# Nanobody recognition of a helical site on a Devosia plasmid stabilization protein

The helical site on this plasmid stabilization protein from Devosia poses a problem of mixed chemistry. Leucines, alanines and a tryptophan lie among aspartates and arginines, so a binder has to cover nonpolar surface while accommodating neighbouring charges of both signs. Every structure and outcome described here was computed, with no experimental measurement of binding.

Target sequence: MPLKIKRLPLARADRLDIWLHIAADNISAADRLTDRLDEIVHRLSEFPEAGPSRPELGAGIRLYPVDNFLIFYRVAGDAIEIVRILHAARDITPDLLSD

Starting nanobody (VHH): QVQLVESGGGLVQAGDSLRLSCAASGRTSSVYAMGWFRQALGKEREFVAVINWTRGSTYYTDSVKGRFTISRDNAKNTVYLQMNSLKPEDTAVYYCARMDSGRTGRPPDYDEYVYWGQGTQVTVSS

Predicted complex (target, then binder):
């Protein structure tokens, strides 16, 4: 049974920001990427251990790559929490994952 | 109860500028994005611009790019639309709209916006 999906405030802002930046150049590409991100989040709710663990970024943090982006998430009770969605080239530190 | 109140509309000449304001009241902890839509007489409501409330990133419909600027002041819970080089085709009722957290649809889709203002008329004569 899939976990509930919780998108934390920063992850929601990240997803919106991704769409806005890509859509300025190509609205179809923005739609395709956000659809893929949503699909992967659903798959992670079914298989929450699919992404490798990254405890150096925070307790329980896992990541999963989608194109040039990384989904950062963790399991919290009966939910999968989407913490951030960040470009893979970005310098990722624990304070970037703070809500 | 959330309220959105637009102001700044009016009658202007082609080439003029106007600045619309939209003041939000009520609880704002769940504001995700603020947008402007417009509806010309006999037409469907169309997307104009959106701003990511926390990040300030923006997106515009093609017909207003380079002429209109959306901005916000988080401390005043206010969003603005600066409209430069106005054309008669910009004549419409302009609506402020709010997208709350939890929405995952496309920003141009008006169904993604939960709260709407009453609208302010902008009329551009040639």

Residues are numbered sequentially along each chain, without an antibody numbering scheme. All mutations were in the nanobody, and each variant was built from and compared with the current lead, initially the starting design.

## CDR2 and the middle of the site

The first variant combined N52D and R55A in CDR2. N52 had hydrogen-bonded to the backbone of target A13 and rested against L16. R55 had lain along target A13, D14 and D17, forming a salt bridge with D14 and a hydrogen bond to the L10 backbone. The pair ranked far worse, and no reliable binding mode emerged. Aspartate lacks the amide's hydrogen-bond donor and alanine lacks arginine's reach, so either could have been responsible.

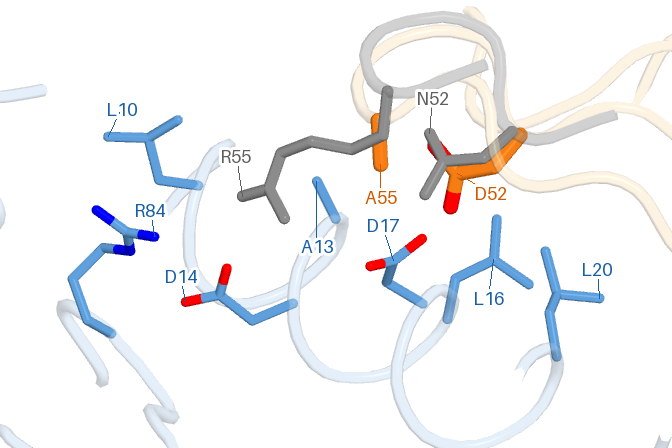
N52D and R55A, superimposed on the earlier pose near target A13, D14, L16 and D17, with old side chains gray, new ones orange and target residues blue. Here and below, any dashes link polar atoms that lie close in one sampled model; only those that persist from model to model count as bonds in the text.

N52Y replaced the same asparagine, while G105S altered a CDR3 glycine that only grazed target R15. Predicted binding was much weaker, and the nanobody's placement was uncertain. A ring may fit poorly where the small amide met the helix, although the serine could also have restricted the loop.

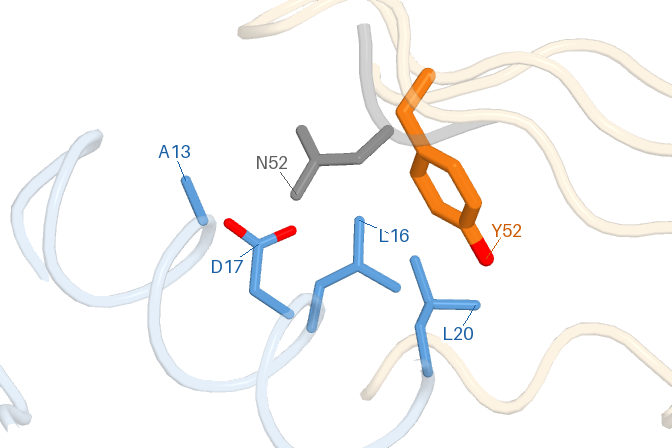
N52Y beside target A13, L16, D17 and L20.

N52Y was next paired with T104L, at a CDR3 threonine that touched target R7 and hydrogen-bonded through its backbone to R15. This variant ranked far lower. L104 kept both partners, but Y52 retained only its contact with target L16, and binder Y59 lost target A23 and A24. The tyrosine, shared with the preceding variant, may have displaced CDR2.

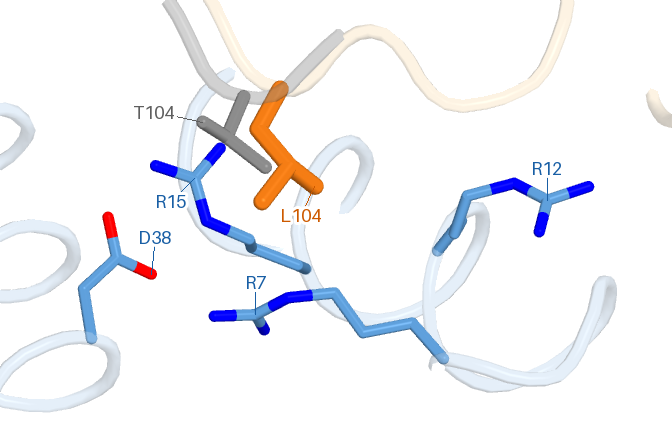
T104L among target R7, R12, R15 and D38.

T54I enlarged a CDR2 residue that just brushed target A13, and R55E reversed the charge that paired with target D14. The modelled interaction got weaker. I54 settled against A13, but E55 lost the salt bridge and the L10 hydrogen bond. Its carboxylate now lay near D14 and against D17, making repulsion a likely cause.

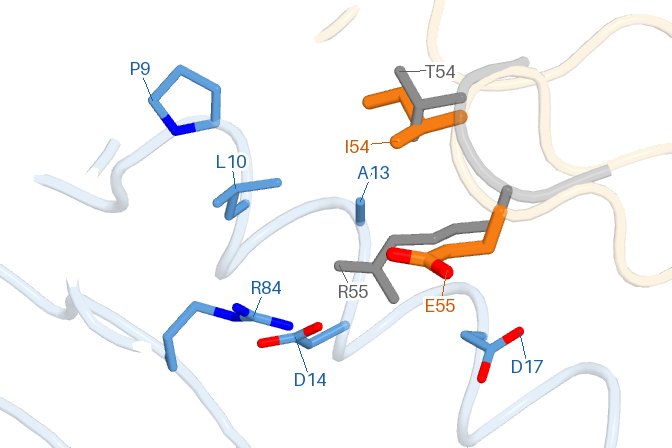
T54I and R55E near target P9, A13, D14 and D17.

R55K preserved the charge facing target D14, while R106S removed a CDR3 arginine salt-bridged to target D31. The ranking was essentially unchanged, and the starting design remained the current lead. K55 bridged to both D14 and D17, whereas S106 made only glancing contact with target W19 and D31. Either the D31 bridge mattered little or gains in CDR2 offset its loss.

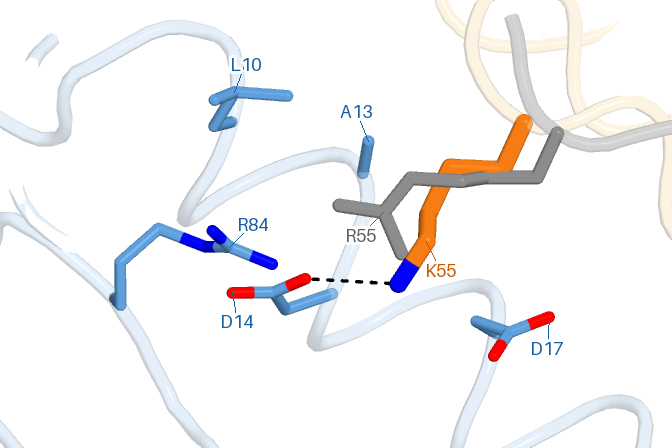
R55K beside target A13, D14 and D17.

## CDR3 and the surface around target W19

T104S shortened the threonine beside target R7, and P107V replaced a proline lying on target W19 and L20. The modelled interface deteriorated. S104 kept the backbone bond to R15 but left R7, and V107 touched only W19. Reduced packing or a looser loop may have outweighed a new salt bridge from binder R106 to target D35.

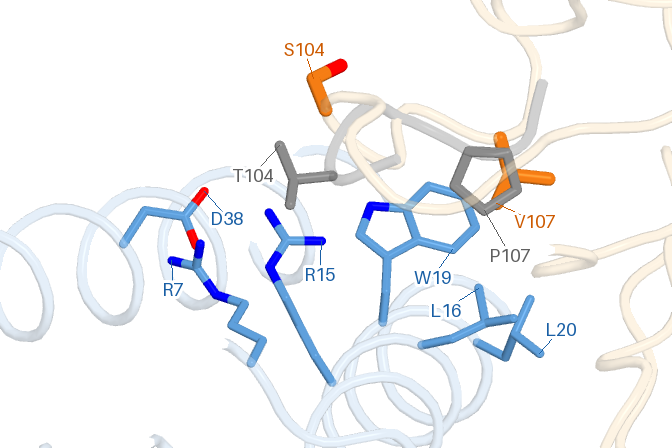
T104S and P107V with target R7, R15, W19 and L20.

R55G removed the side chain spanning target A13, D14 and D17, and P108G removed a proline resting on target W19. The variant ranked much worse. G55 scarcely reached D17 and G108 had no persistent partner, although binder N52 gained a hydrogen bond to target D17. Glycines offer little packing surface and probably made both loops more flexible.

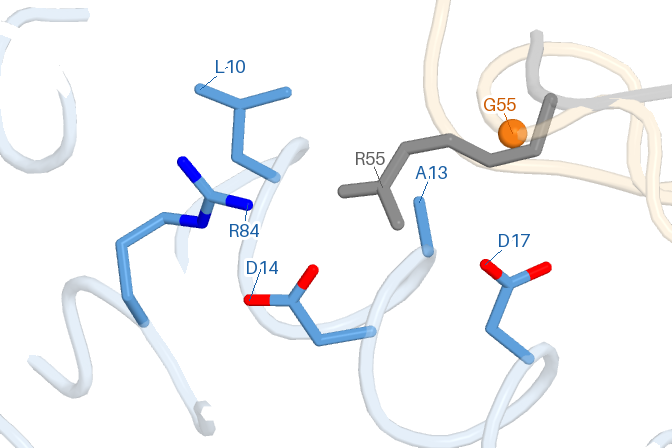
R55G near target L10, A13, D14 and D17.

P107R and P108W exchanged both prolines over target W19 for large side chains. Predicted binding became far weaker, with no dependable pose from which to read contacts. Proline restrains the backbone and presents a compact nonpolar ring to the indole, and the double substitution plausibly sacrificed both advantages.

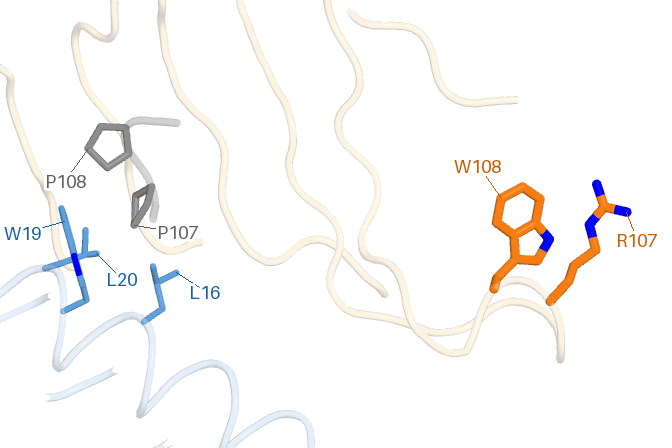
P107R and P108W, superimposed on the earlier pose beside target L16, W19 and L20.

P108T changed one of those W19 contacts, together with Y110E at a CDR3 position that had no stable target partner. This combination ranked lower. T108 still touched W19, E110 stayed clear, and binder P107 gained target L16. The contacts did not explain the decline, which might reflect loop shape or the added charge.

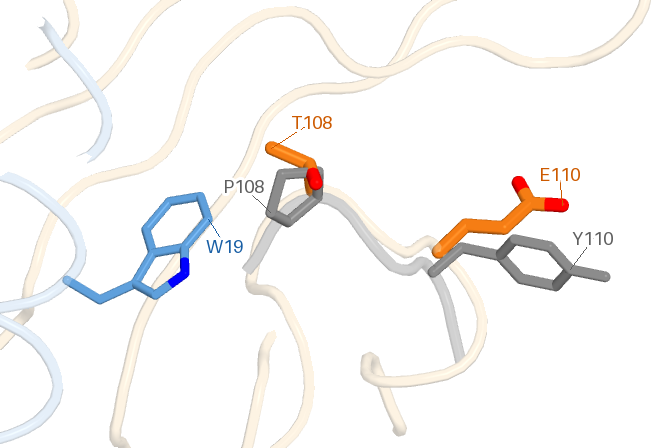
P108T and Y110E with target W19.

V50Y enlarged a CDR2 valine at the fringe of target L20, and S101Q lengthened a CDR3 serine lying against target R12. The modelled interaction got far weaker, and no well-defined complex was obtained. Crowding at either position was a possible explanation.

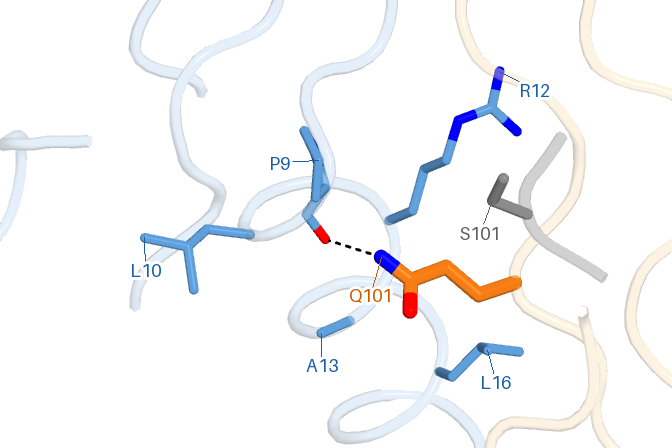
S101Q near target R12, A13 and L16.

## The flanks of the nonpolar patch

T54I, at the light contact with target A13, was now combined with T104R, at the threonine touching target R7 and R15. The variant ranked better and became the current lead, carrying both mutations forward. I54 covered target P9 and A13, a nonpolar surface suited to its branched hydrocarbon. R104 left R7 but kept the backbone bond to R15. Binder R55 also gained a salt bridge to target D17, and binder R106 reached W19. Neither mutation was tested alone, so the gain belonged to the pair.

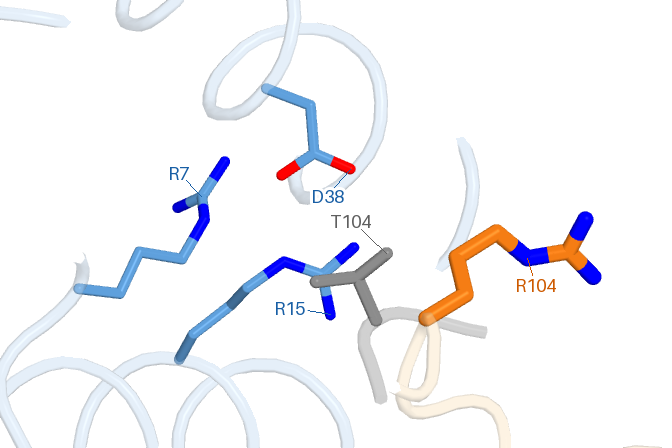
T104R near target R7, R15 and D38.

In CDR1, Y32R replaced a tyrosine that lay against target R12 and L16 and hydrogen-bonded to the R12 backbone. A33S accompanied it at a marginal L16 contact. The modelled interface deteriorated sharply. Binder R32 retained only L16, and S33 remained peripheral. A positive charge introduced so near target R12 may have been repelled.

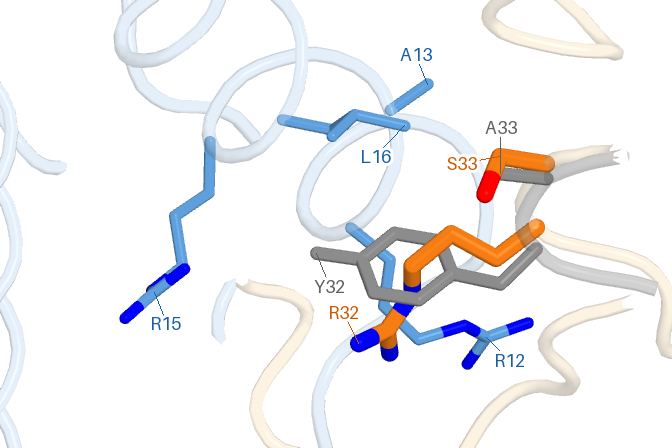
Y32R and A33S beside target R12, R15 and L16.

R106K changed the arginine that touched target W19 and bridged to D31, while P108G again removed a proline from W19. The result ranked far lower. Both positions lost the tryptophan, and K106 touched D31 without a salt bridge. Since serine at 106 had been tolerated in another pairing, the glycine was the stronger suspect.

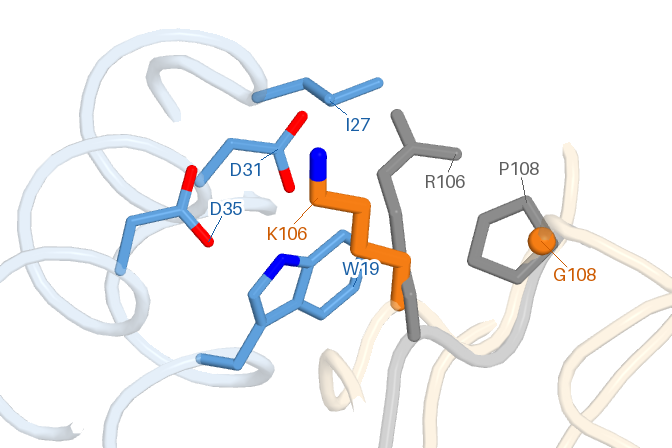
R106K and P108G with target W19, I27, D31 and D35.

S101D placed an acid at the contact with target R12, and P107M replaced the proline, which in the current lead lay on target L16 and W19. Predicted binding was much weaker, and the docking was unresolved. Any attraction to R12 was evidently insufficient, perhaps because flexible methionine could not hold the loop as proline had.

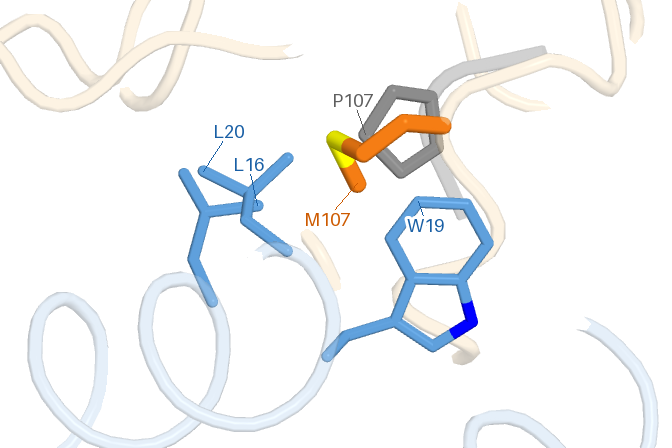
P107M beside target L16, W19 and L20.

## CDR1 and CDR2 along the helix

Y32N shrank the tyrosine on target R12 and L16, while S57D replaced a CDR2 serine hydrogen-bonded to target D17. This variant ranked higher, and both mutations passed into the current lead. N32 gave up L16 but touched and hydrogen-bonded to R12, for which a neutral amide is a reasonable partner. D57 lost its hydrogen bond and lay against the like-charged D17. The contacts therefore explained the gain poorly, though N32 seemed the likelier contributor.

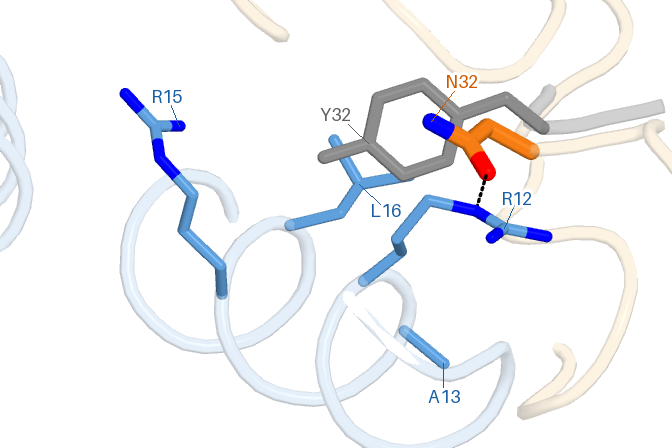
Y32N near target R12, A13, R15 and L16.

N32S shortened the new partner of target R12, and Y59L replaced a CDR2 tyrosine spread across target W19, L20, A23 and A24. The modelled interaction weakened greatly. S32 lost R12 and only skimmed L16. L59 kept the tyrosine's partners, but binder I54 left target P9 and binder N52 lost a hydrogen bond it had gained to target D17. Leucine may have seated CDR2 less well than the flat ring, though the serine could share responsibility.

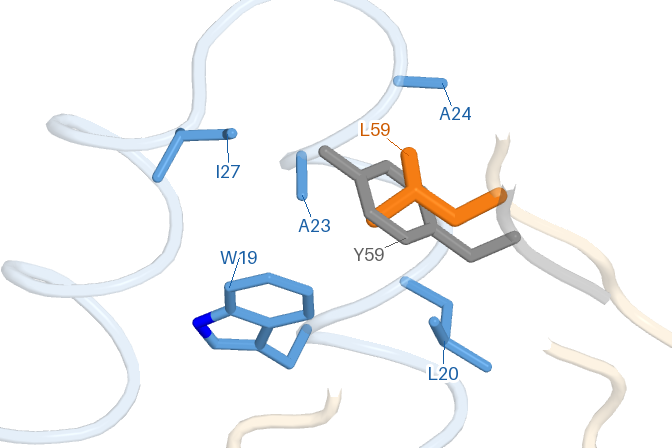
Y59L over target W19, L20, A23, A24 and I27.

N52W replaced the asparagine hydrogen-bonded to target A13 and D17, and I54F replaced the isoleucine on target P9 and A13. The pair ranked far worse and yielded no trustworthy pose. As with tyrosine at 52, aromatic bulk may have kept the loop from approaching the helix.

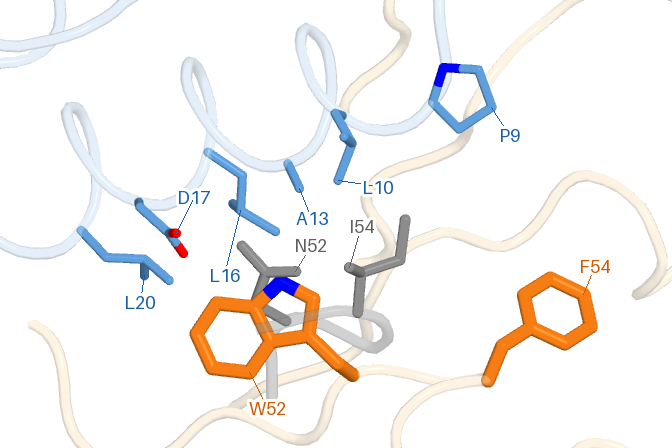
N52W and I54F near target P9, A13, L16 and D17.

R55L removed the arginine that bridged to target D14 and D17 but also lay near target R84 and R90. D57S restored serine where the aspartate had pressed against target D17. Predicted binding was stronger, and this variant became the current lead. L55 kept the packing on A13 and D17, and S57 recovered its hydrogen bond. Relief of like-charge repulsion at both positions may have outweighed the lost salt bridges. Binder N32 also lost its contacts with target R12, and binder N52 its bond to target D17.

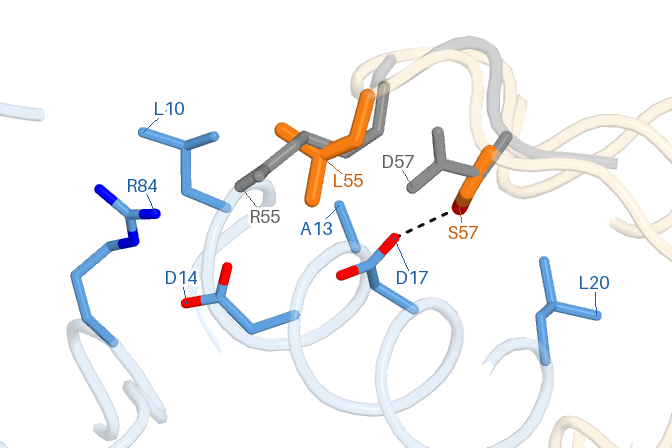
R55L and D57S among target A13, D14, D17 and R84.

## The assembled interface

That last variant was the best overall. It carried Y32N, T54I, R55L and T104R, had a confidently predicted interface, and ranked far better than the starting design.

Final nanobody: QVQLVESGGGLVQAGDSLRLSCAASGRTSSVNAMGWFRQALGKEREFVAVINWILGSTYYTDSVKGRFTISRDNAKNTVYLQMNSLKPEDTAVYYCARMDSGRRGRPPDYDEYVYWGQGTQVTVSS

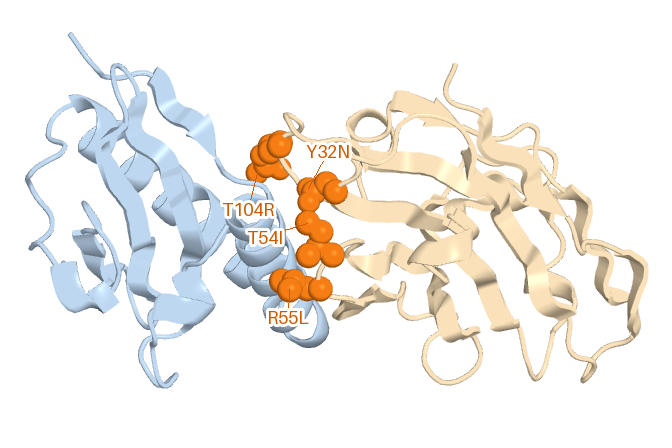
The whole final complex, with the target pale blue, the nanobody pale orange and side chains that differ from the start as orange spheres.

The predictions favored compact nonpolar cover of the helix, supported by small neutral hydrogen-bonding groups, although paired mutations left each individual preference an inference. In CDR2, this meant N52 against the target A13 backbone and L16, I54 over target P9 and A13, L55 along A13 and D17, and S57 bonded to D17. The ring of binder Y59 covered target W19, L20, A23, A24 and I27. Position 55 appeared to need side-chain reach more than positive charge.

In CDR3, the predictions favored keeping P107 and P108 over target W19 and a small serine at 101 beside target R12. Binder R104 kept its backbone bond to target R15 and, in the final model, bridged to D35, while binder R106 met target W19 and D31, though its salt bridge appeared dispensable. Binder N32 ended without a steady contact, leaving its role uncertain.

The changes to avoid, on these predictions, were aromatics or aspartate at binder position 52, glutamate or very small residues at 55, arginine at 32, and replacement of either proline. Variants that enlarged positions 50 or 101, or gave up the ring at 59, also ranked lower.